# Substitutions in a minibinder against an AraC family regulator

The target is an AraC family transcriptional regulator from Bacteroidota, or possibly one domain of it.

Target sequence: MKRYIQYDAFNIYSFEEETWPHPMHKHTYFEIIFIREGCGKHLINDNAFTYKKGDVFLLGPEDYHLFEIASKTSFTFIRFSESFVTGSSVGSGKGWTDMIGMLLNSPYQSGGSVIRTEEDKKQLYHLLEVLLYEYSNRHEYTYGLIMDHLLKVILSIIARNLSRQNHLVSSKSSRIVEEILLYIRQHIYTPEKLRMEVIATQFCFSKNYLSIFFKNQTGESLQQYILKYKLRQVENRLHYSNLTLSQIAHEFGFSDISHFSKIFRKYYGMSPKDFRGSIA

Starting minibinder: GLSREEVERFYRELKAVVEEAFRRKGKSPRLPVFLLERERREALESGGSEEGIEWLLSMAWQAVFGQFDPEPQRQFRAVRRRVLERMREKRQ

Computed backbone of the complex, before any changes:
């Protein structure tokens, strides 16, 4: 399954379609989808959800989807990298960083729109209109600051709504999965702490139990999840740092740069060298 | 499927629109052009199949619409209309 690759850390797409023009795909980024008008079905990870005006969806990089449009639909897609929302200065926004990290690294389990109350839908759409206005007028020095705050407010409202939904069906197992995901995120730059035996010890599991538990809860192997998350961080290093490919490979615990390049090519369709050269 | 000549022509048109979208924003189009070139090769390898052409259009759409700029979007829709029209003609 092919992936769409984001060209900037943050993009907005507003458009109307009568027929969905995109094949089933994955992404290298997160996506908030606002249904401004229209109705139909949203197919996410082989599940069909009806959509209508006002619905809001949140998708992560491993979610695959398409729309089956029943009536002409007006969309706004907000696409962003994790680093865009968590790339604050060292020592600032720790509470925010932890909250947003949990939101963005929880496996998608929602049964459709992430916003259930009409009041929150109304508030999100007011924020969206302000955000679209600012995005259209992005020549101002204050643009970056305003966009950052608007996106954080939108994500906070989504996090509040998802927390309410999760608590209705929450279990000890679901909370343990969230803690494992947070641990991975907190130690992504410390590869020795992401060895399976170390993670297992951290959560008082055997390695075999950890593997079975994570797969049963998320549908994905823990090692593969960690690898995909590393690759998203590698992309950010390629975009926003002067680190050599060898330094990047080492940072994330790849012992062999040839193996690192092969894995990256498998996920991005090109080598890390070619990827960095294409963005220069 | 579309002929090699048709795929190459539509690729050149889509590439031009992508380059214009990035140029108007002062950005390098190297990454989106690299991705579009990859889709061109895959479309040619599939004999100009509908799936190959859909991916070519989809990659161009992402590059153009990601710049949030109505003029390249209009240009893209014009090219897409002609591509879809040609694909419909080939089914007959």
């Amino acid at each position: 399954m092919k992936r769409y690759i984001q060209y900037d850390a943050f993009n907005i797409y507003s458009f109307e379609e009568e027929t969905w023009p995109h094949p089933m795909h994955k992404h290298t980024y997160f996506e908030i989808i606002f249904i401004r008008e229209g109705c139909g079905k949203h197919l996410i990870n082989d599940n069909a959800f009806t959509y209508k005006k006002g619905d809001v969806f949140l998708l992560g990089p491993e979610d695959y989807h398409l729309f089956e449009i029943a009536s002409k639909t007006s969309f706004t897609f907000i696409r962003f990298s994790e680093s865009f929302v968590t790339g604050s200065s060292v020592g600032s926004g720790k509470g925010w960083t932890d909250m947003i990290g949990m939101l963005l690294n929880s496996p998608y389990q929602s049964g459709g729109s992430v916003i259930r109350t009409e009041e929150d839908k109304k508030q999100l759409y007011h924020l969206l209109e302000v955000l679209l206005y600012e995005y259209s007028n992005r020549h101002e020095y204050t643009y970056g600051l305003i966009m950052d705050h608007l996106l954080k407010v939108i994500l906070s409202i989504i996090a509040r709504n998802l927390s309410r939904q999760n608590h209705l069906v929450s279990s000890k197992s679901s909370r343990i999965v969230e803690e494992i995901l947070l641990y991975i995120r907190q130690h992504i730059y410390t590869p020795e702490k992401l060895r399976m035996e170390v993670i297992a010890t951290q959560f008082c599991f055997s390695k075999n139990y950890l593997s079975i538990f994570f797969k049963n809860q998320t549908g994905e192997s823990l090692q593969q999840y960690i690898l995909k998350y590393k690759l998203r961080q590698v992309e950010n290093r390629l975009h926003y740092s002067n680190l050599t490919l060898s330094q990047i490979a080492h940072e994330f615990g790849f012992s062999d740069i040839s193996h690192f390049s092969k894995i990256f090519r498998k996920y991005y369709g090109m080598s890390p060298k070619d990827f960095r050269g294409s963005i220069a | 499927g579309l002929s090699r000549e048709e795929v190459e022509r539509f690729y050149r048109e889509l590439k031009a629109v992508v380059e214009e979208a990035f140029r108007r924003k002062g950005k390098s189009p190297r990454l989106p052009v690299f991705l579009l070139e990859r889709e061109r090769r895959e479309a040619l390898e599939s004999g100009g199949s509908e799936e190959g052409i859909e991916w070519l259009l989809s990659m161009a759409w992402q590059a153009v619409f990601g710049q949030f700029d109505p003029e390249p979007q209009r240009q893209f829709r014009a090219v897409r209309r002609r591509v879809l029209e040609r694909m419909r003609e080939k089914r007959q």

Nothing here is measured: all structures and effects on binding are computed predictions.

## 1. Leu35→Ile

Problem: Leu35, in the binder's second helix, rests against target Ile5, Tyr7 and Met270. Which direction does predicted affinity move with Leu35→Ile?

Solution: Sharply downward, and no reliable complex emerges. Isoleucine is also hydrophobic, but it branches next to the backbone, which may suit neither the helix nor this patch. The starting design remains the parent sequence, the best so far and the basis of the next variant.

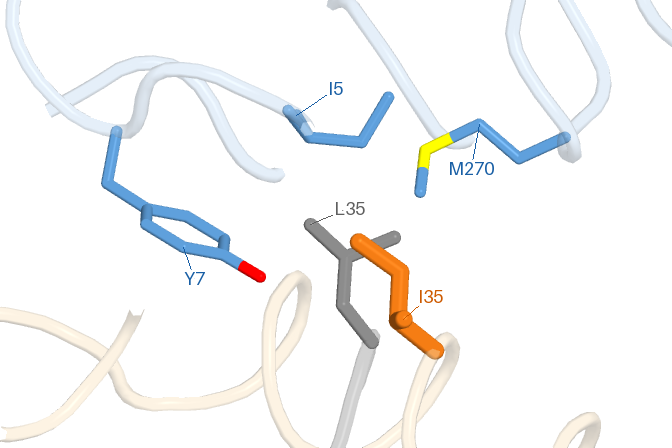
Leu35→Ile beside target Ile5, Tyr7 and Met270, with the old side chain gray, the new one orange and target residues blue. The close-ups each come from a single predicted structure, whose polar contacts are dashed; a bond that most other predictions lack is treated as absent in the text.

## 2. Arg38→Ile/Phe65→Leu

Problem: Binder Arg38, in helix 2, grazes target Tyr268 and Gly269, while Phe65, in helix 3, lies against target Tyr13 and Phe15. Is predicted binding impaired by Arg38→Ile/Phe65→Leu?

Solution: Yes, severely, and the binder's placement becomes uncertain. Lost aromatic packing is a plausible cause, but the two substitutions cannot be judged separately.

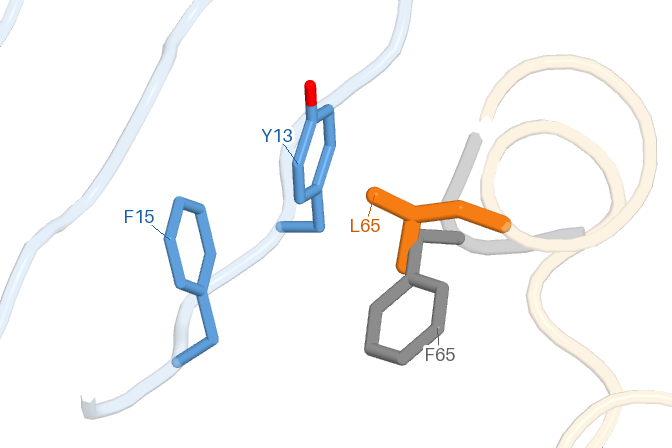
Phe65→Leu with target Tyr13 and Phe15.

## 3. Gln67→Glu

Problem: Gln67 ends binder helix 3 and has a backbone hydrogen bond with target Arg138. Is binding predicted to be weaker or stronger with Gln67→Glu?

Solution: Weaker, with no dependable structure to inspect. Glutamate is close to glutamine in shape, so the added negative charge is the likely difficulty, perhaps because target Asp8 is nearby.

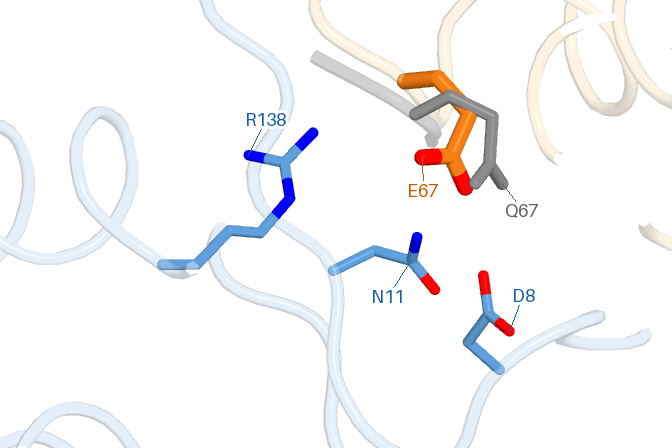
Gln67→Glu with target Asp8, Asn11 and Arg138.

## 4. Trp55→Gln/Phe65→Trp

Problem: In binder helix 3, Trp55 contacts target Lys2, Tyr4 and Pro23, and Phe65 meets target Tyr13 and Phe15. Where does modelled affinity go with Trp55→Gln/Phe65→Trp?

Solution: Far downward, leaving the binding geometry unresolved. Removing the broad ring at 55 could cost packing, and enlarging the ring at 65 could cause crowding. Either or both may be responsible.

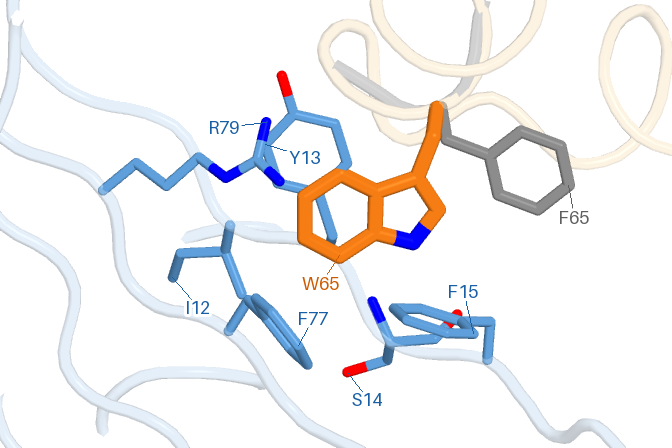
Phe65→Trp, overlaid on the parent's pose, near target Tyr13, Phe15, Phe77 and Arg79.

## 5. Gly66→Thr

Problem: Gly66, in binder helix 3, makes a backbone hydrogen bond to target Asn11. Does Gly66→Thr impair predicted binding?

Solution: Not at all; it is greatly enhanced, and this variant becomes the parent sequence. Thr66 sits against target Tyr13, probably filling space that glycine leaves empty.

Its neighbours adjust too. Binder Trp61 gains a hydrogen bond to target Glu17 and contact with Pro21. Binder Gln62 settles against target His22 but loses its backbone hydrogen bond to Tyr13. Binder Phe65 and Phe68 lose their packing with target Tyr13 and Ile12, respectively.

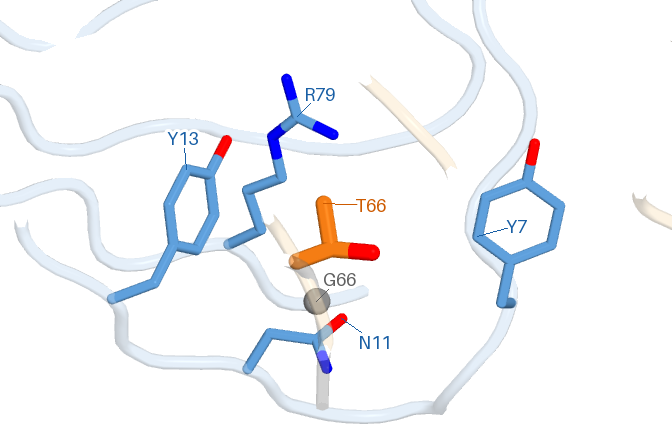
Gly66→Thr among target Tyr7, Asn11, Tyr13 and Arg79.

## 6. Arg77→Tyr

Problem: Arg77, in binder helix 4, hydrogen-bonds to the backbone of target Glu16 and forms a salt bridge with Glu17. Weaker or stronger in the prediction: the binder with Arg77→Tyr?

Solution: Neither, so the parent sequence stays. Tyrosine keeps the Glu16 bond and also hydrogen-bonds to Glu17, which apparently makes up for the lost charge pairing.

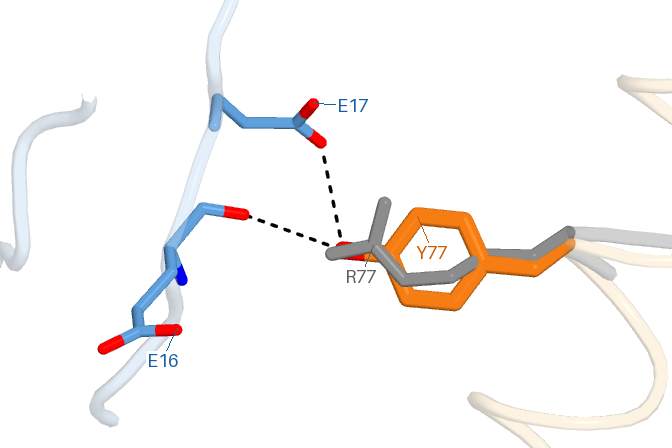
Arg77→Tyr with target Glu16 and Glu17.

## 7. Met59→Tyr

Problem: Met59, in binder helix 3, leans on target Tyr4. Which way does computed affinity move with Met59→Tyr?

Solution: Steeply downward, with no trustworthy bound arrangement. Flexible methionine may fit beside Tyr4 where a rigid, bulkier ring cannot.

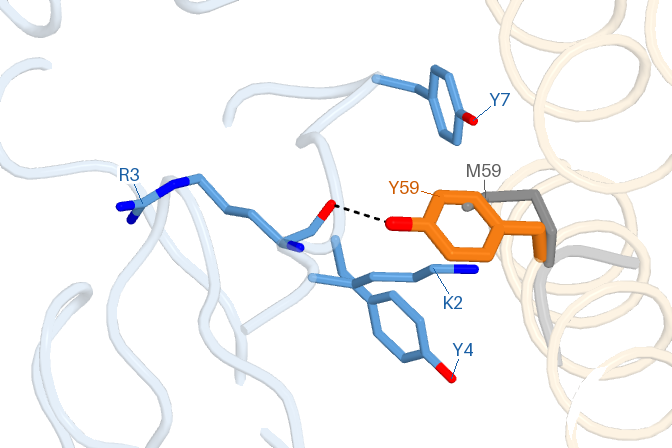
Met59→Tyr near target Lys2, Arg3, Tyr4 and Tyr7.

## 8. Phe34→Leu/Glu39→Asn

Problem: In binder helix 2, Phe34 touches target Met270, and Glu39 forms a salt bridge with target Lys2. Is modelled binding impaired by Phe34→Leu/Glu39→Asn?

Solution: Yes, it is. Leu34 only brushes target Ser278, and Asn39 holds Lys2 by a hydrogen bond, although binder Trp55 gains contact with target His25. The cost could come from the lost packing, the lost charge pair or both.

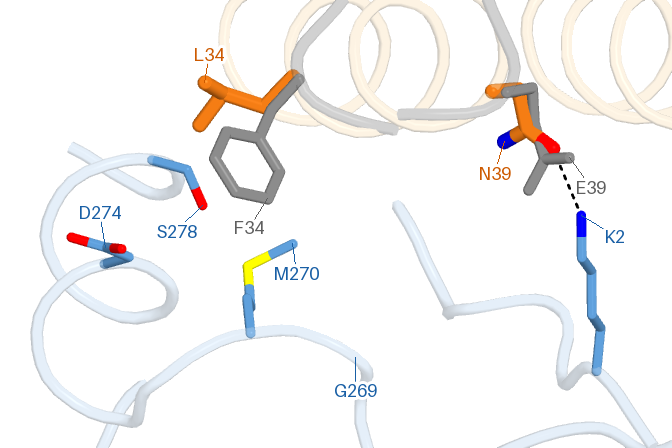
Phe34→Leu/Glu39→Asn with target Lys2, Met270 and Ser278.

## 9. Thr66→Ser/Arg77→Lys

Problem: Binder Thr66 contacts target Tyr13, while binder Arg77 engages target Glu16 and Glu17. Should we expect weaker or stronger binding with Thr66→Ser/Arg77→Lys?

Solution: Much weaker, by prediction, and the complex is poorly defined. Serine lacks threonine's methyl group, and lysine offers fewer hydrogen bonds than arginine. The earlier single substitutions make position 66 the likelier cause, but this pair does not isolate it.

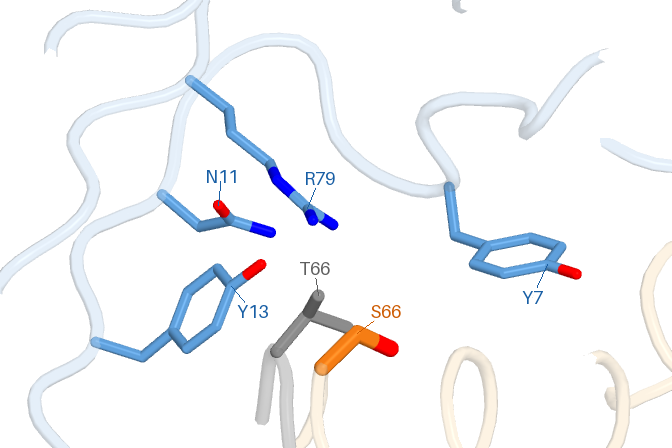
Thr66→Ser among target Tyr7, Asn11, Tyr13 and Arg79.

## 10. Leu31→Tyr

Problem: Leu31, in binder helix 2, nestles among target Tyr7, Met270 and Ser278. In which direction does Leu31→Tyr take predicted affinity?

Solution: Downward. Tyrosine keeps those partners and adds target Ile5, so the contacts do not explain the decline.

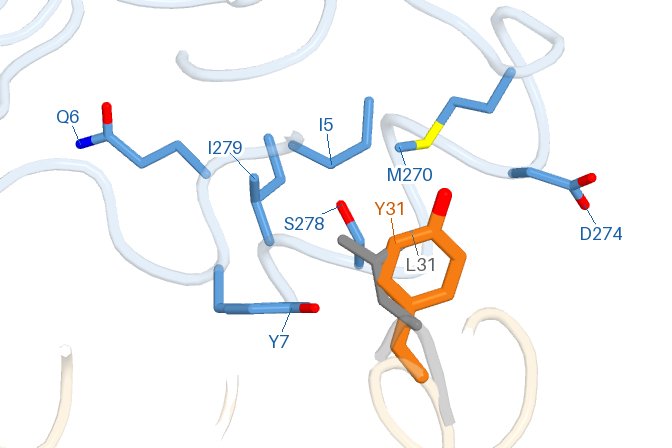
Leu31→Tyr with target Ile5, Tyr7, Met270 and Ser278.

## 11. Trp55→Glu

Problem: Binder Trp55 spreads across target Lys2, Tyr4 and Pro23. Is computed binding impaired by Trp55→Glu?

Solution: Yes, heavily, and the binder cannot be placed reliably. Any attraction between glutamate and Lys2 seems a poor exchange for tryptophan's broad surface, a reading that also fits the variant containing Gln55.

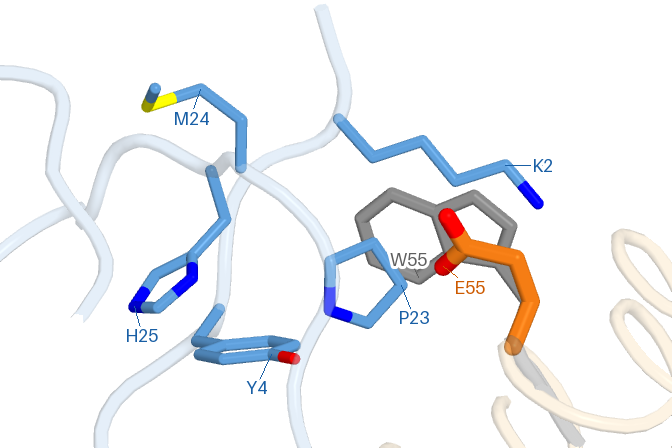
Trp55→Glu, overlaid on the parent's pose, near target Lys2, Tyr4 and Pro23.

## 12. Lys27→Gly

Problem: Lys27, in the loop before binder helix 2, forms a salt bridge with target Asp8. Weaker or stronger as modelled: the binder with Lys27→Gly?

Solution: Weaker. Glycine makes no lasting contact with the target. The missing salt bridge probably matters, and the loop may also become looser.

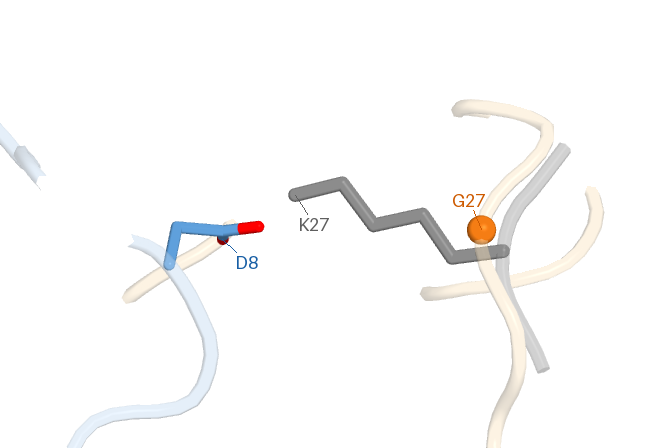
Lys27→Gly beside target Asp8.

## 13. Trp61→Phe

Problem: Trp61, in binder helix 3, lies among target Tyr13, Phe15, Pro21 and His22 and hydrogen-bonds to Glu17. Where does predicted affinity move with Trp61→Phe?

Solution: Essentially nowhere, and the parent sequence is kept. Phe61 retains Phe15, Pro21 and His22 but gives up Tyr13 and Glu17, while binder Phe65 regains target Tyr13. A smaller aromatic ring seems sufficient, perhaps with that neighbour's help.

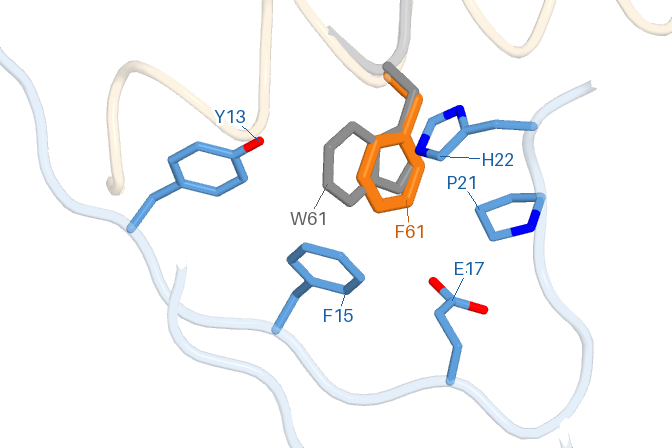
Trp61→Phe with target Tyr13, Phe15, Glu17, Pro21 and His22.

## 14. Glu54→Arg/Phe68→Asn

Problem: Glu54, in binder helix 3, skims target Pro23. Phe68, in the following loop, rests on target Tyr13, Ser14 and Tyr135. Does predicted binding suffer with Glu54→Arg/Phe68→Asn?

Solution: No, it improves, and both substitutions enter the parent sequence. Arg54 only lightly touches target His22 and Pro23. Asn68 stays against target Tyr13 and hydrogen-bonds to the backbone of Ile12 and Ser14. Those bonds may help, but so may the charge reversal at 54.

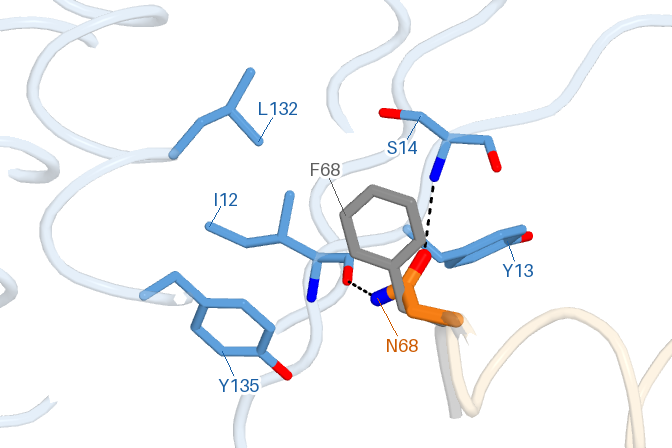
Phe68→Asn with target Ile12, Tyr13, Ser14 and Tyr135.

## 15. Gln62→Glu/Asn68→Phe

Problem: Gln62, in binder helix 3, contacts target Tyr4 and His22 and hydrogen-bonds to His22 and Arg79. Binder Asn68 bonds to the target backbone on either side of Tyr13. Is predicted binding weaker or stronger with Gln62→Glu/Asn68→Phe?

Solution: Neither, so the parent sequence stands. Glu62 keeps Tyr4, loses His22 and forms a salt bridge with Arg79. Phe68 returns to target Tyr13, Ser14 and Tyr135. The substitutions may offset each other, or each may matter little.

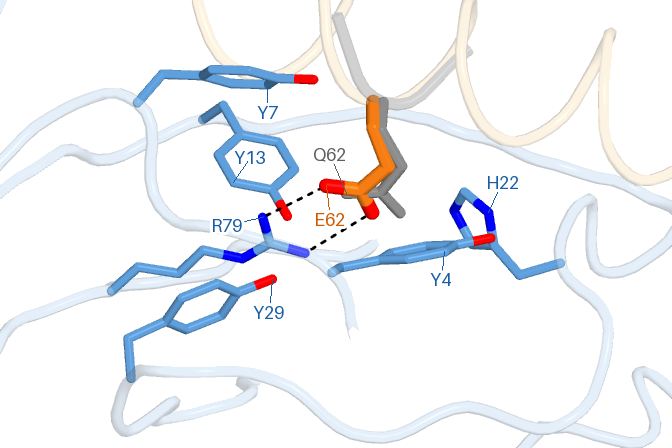
Gln62→Glu near target Tyr4, His22 and Arg79.

## What the predictions favor

The best design overall carries Glu54→Arg/Gly66→Thr/Phe68→Asn and is predicted to bind far better than the start.

Final sequence: GLSREEVERFYRELKAVVEEAFRRKGKSPRLPVFLLERERREALESGGSEEGIRWLLSMAWQAVFTQNDPEPQRQFRAVRRRVLERMREKRQ

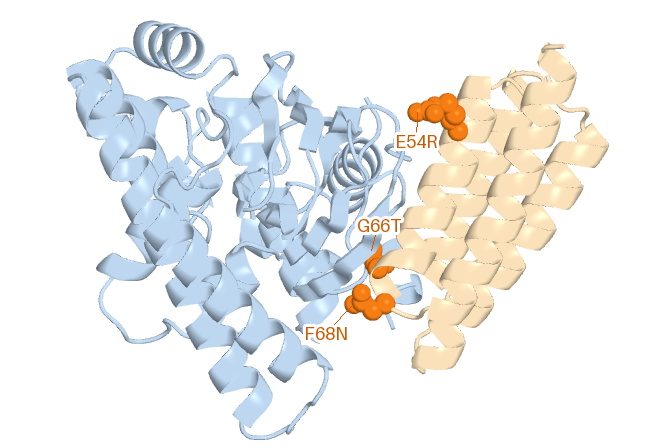
The final complex, with the target pale blue, the binder pale orange and side chains that differ from the start as orange spheres.

Along binder helix 3, the predictions favor threonine at 66 against target Tyr13, the only substitution shown to help on its own. They also favor tryptophan at 55 and methionine at 59, both against target Tyr4. Position 61 accepts either tryptophan or phenylalanine. Arg54 and Asn68 are favored as a pair, although Glu62 with Phe68 does about as well once Arg54 is present.

In binder helix 2, leucines at 31 and 35 suit the hydrophobic surface of target Tyr7 and Met270, and Phe34 and Glu39 are best kept together. Among the polar contacts, binder Lys27 is favored opposite target Asp8, while either arginine or tyrosine at 77 serves target Glu16 and Glu17.

The predictions argue against tyrosine at binder position 31 or 59, isoleucine at 35, glutamate at 55 or 67, and glycine at 27 or 66. Replacing Phe65, or introducing Ile38, Gln55, Ser66 or Lys77, is also suspect, though that evidence comes only from paired substitutions.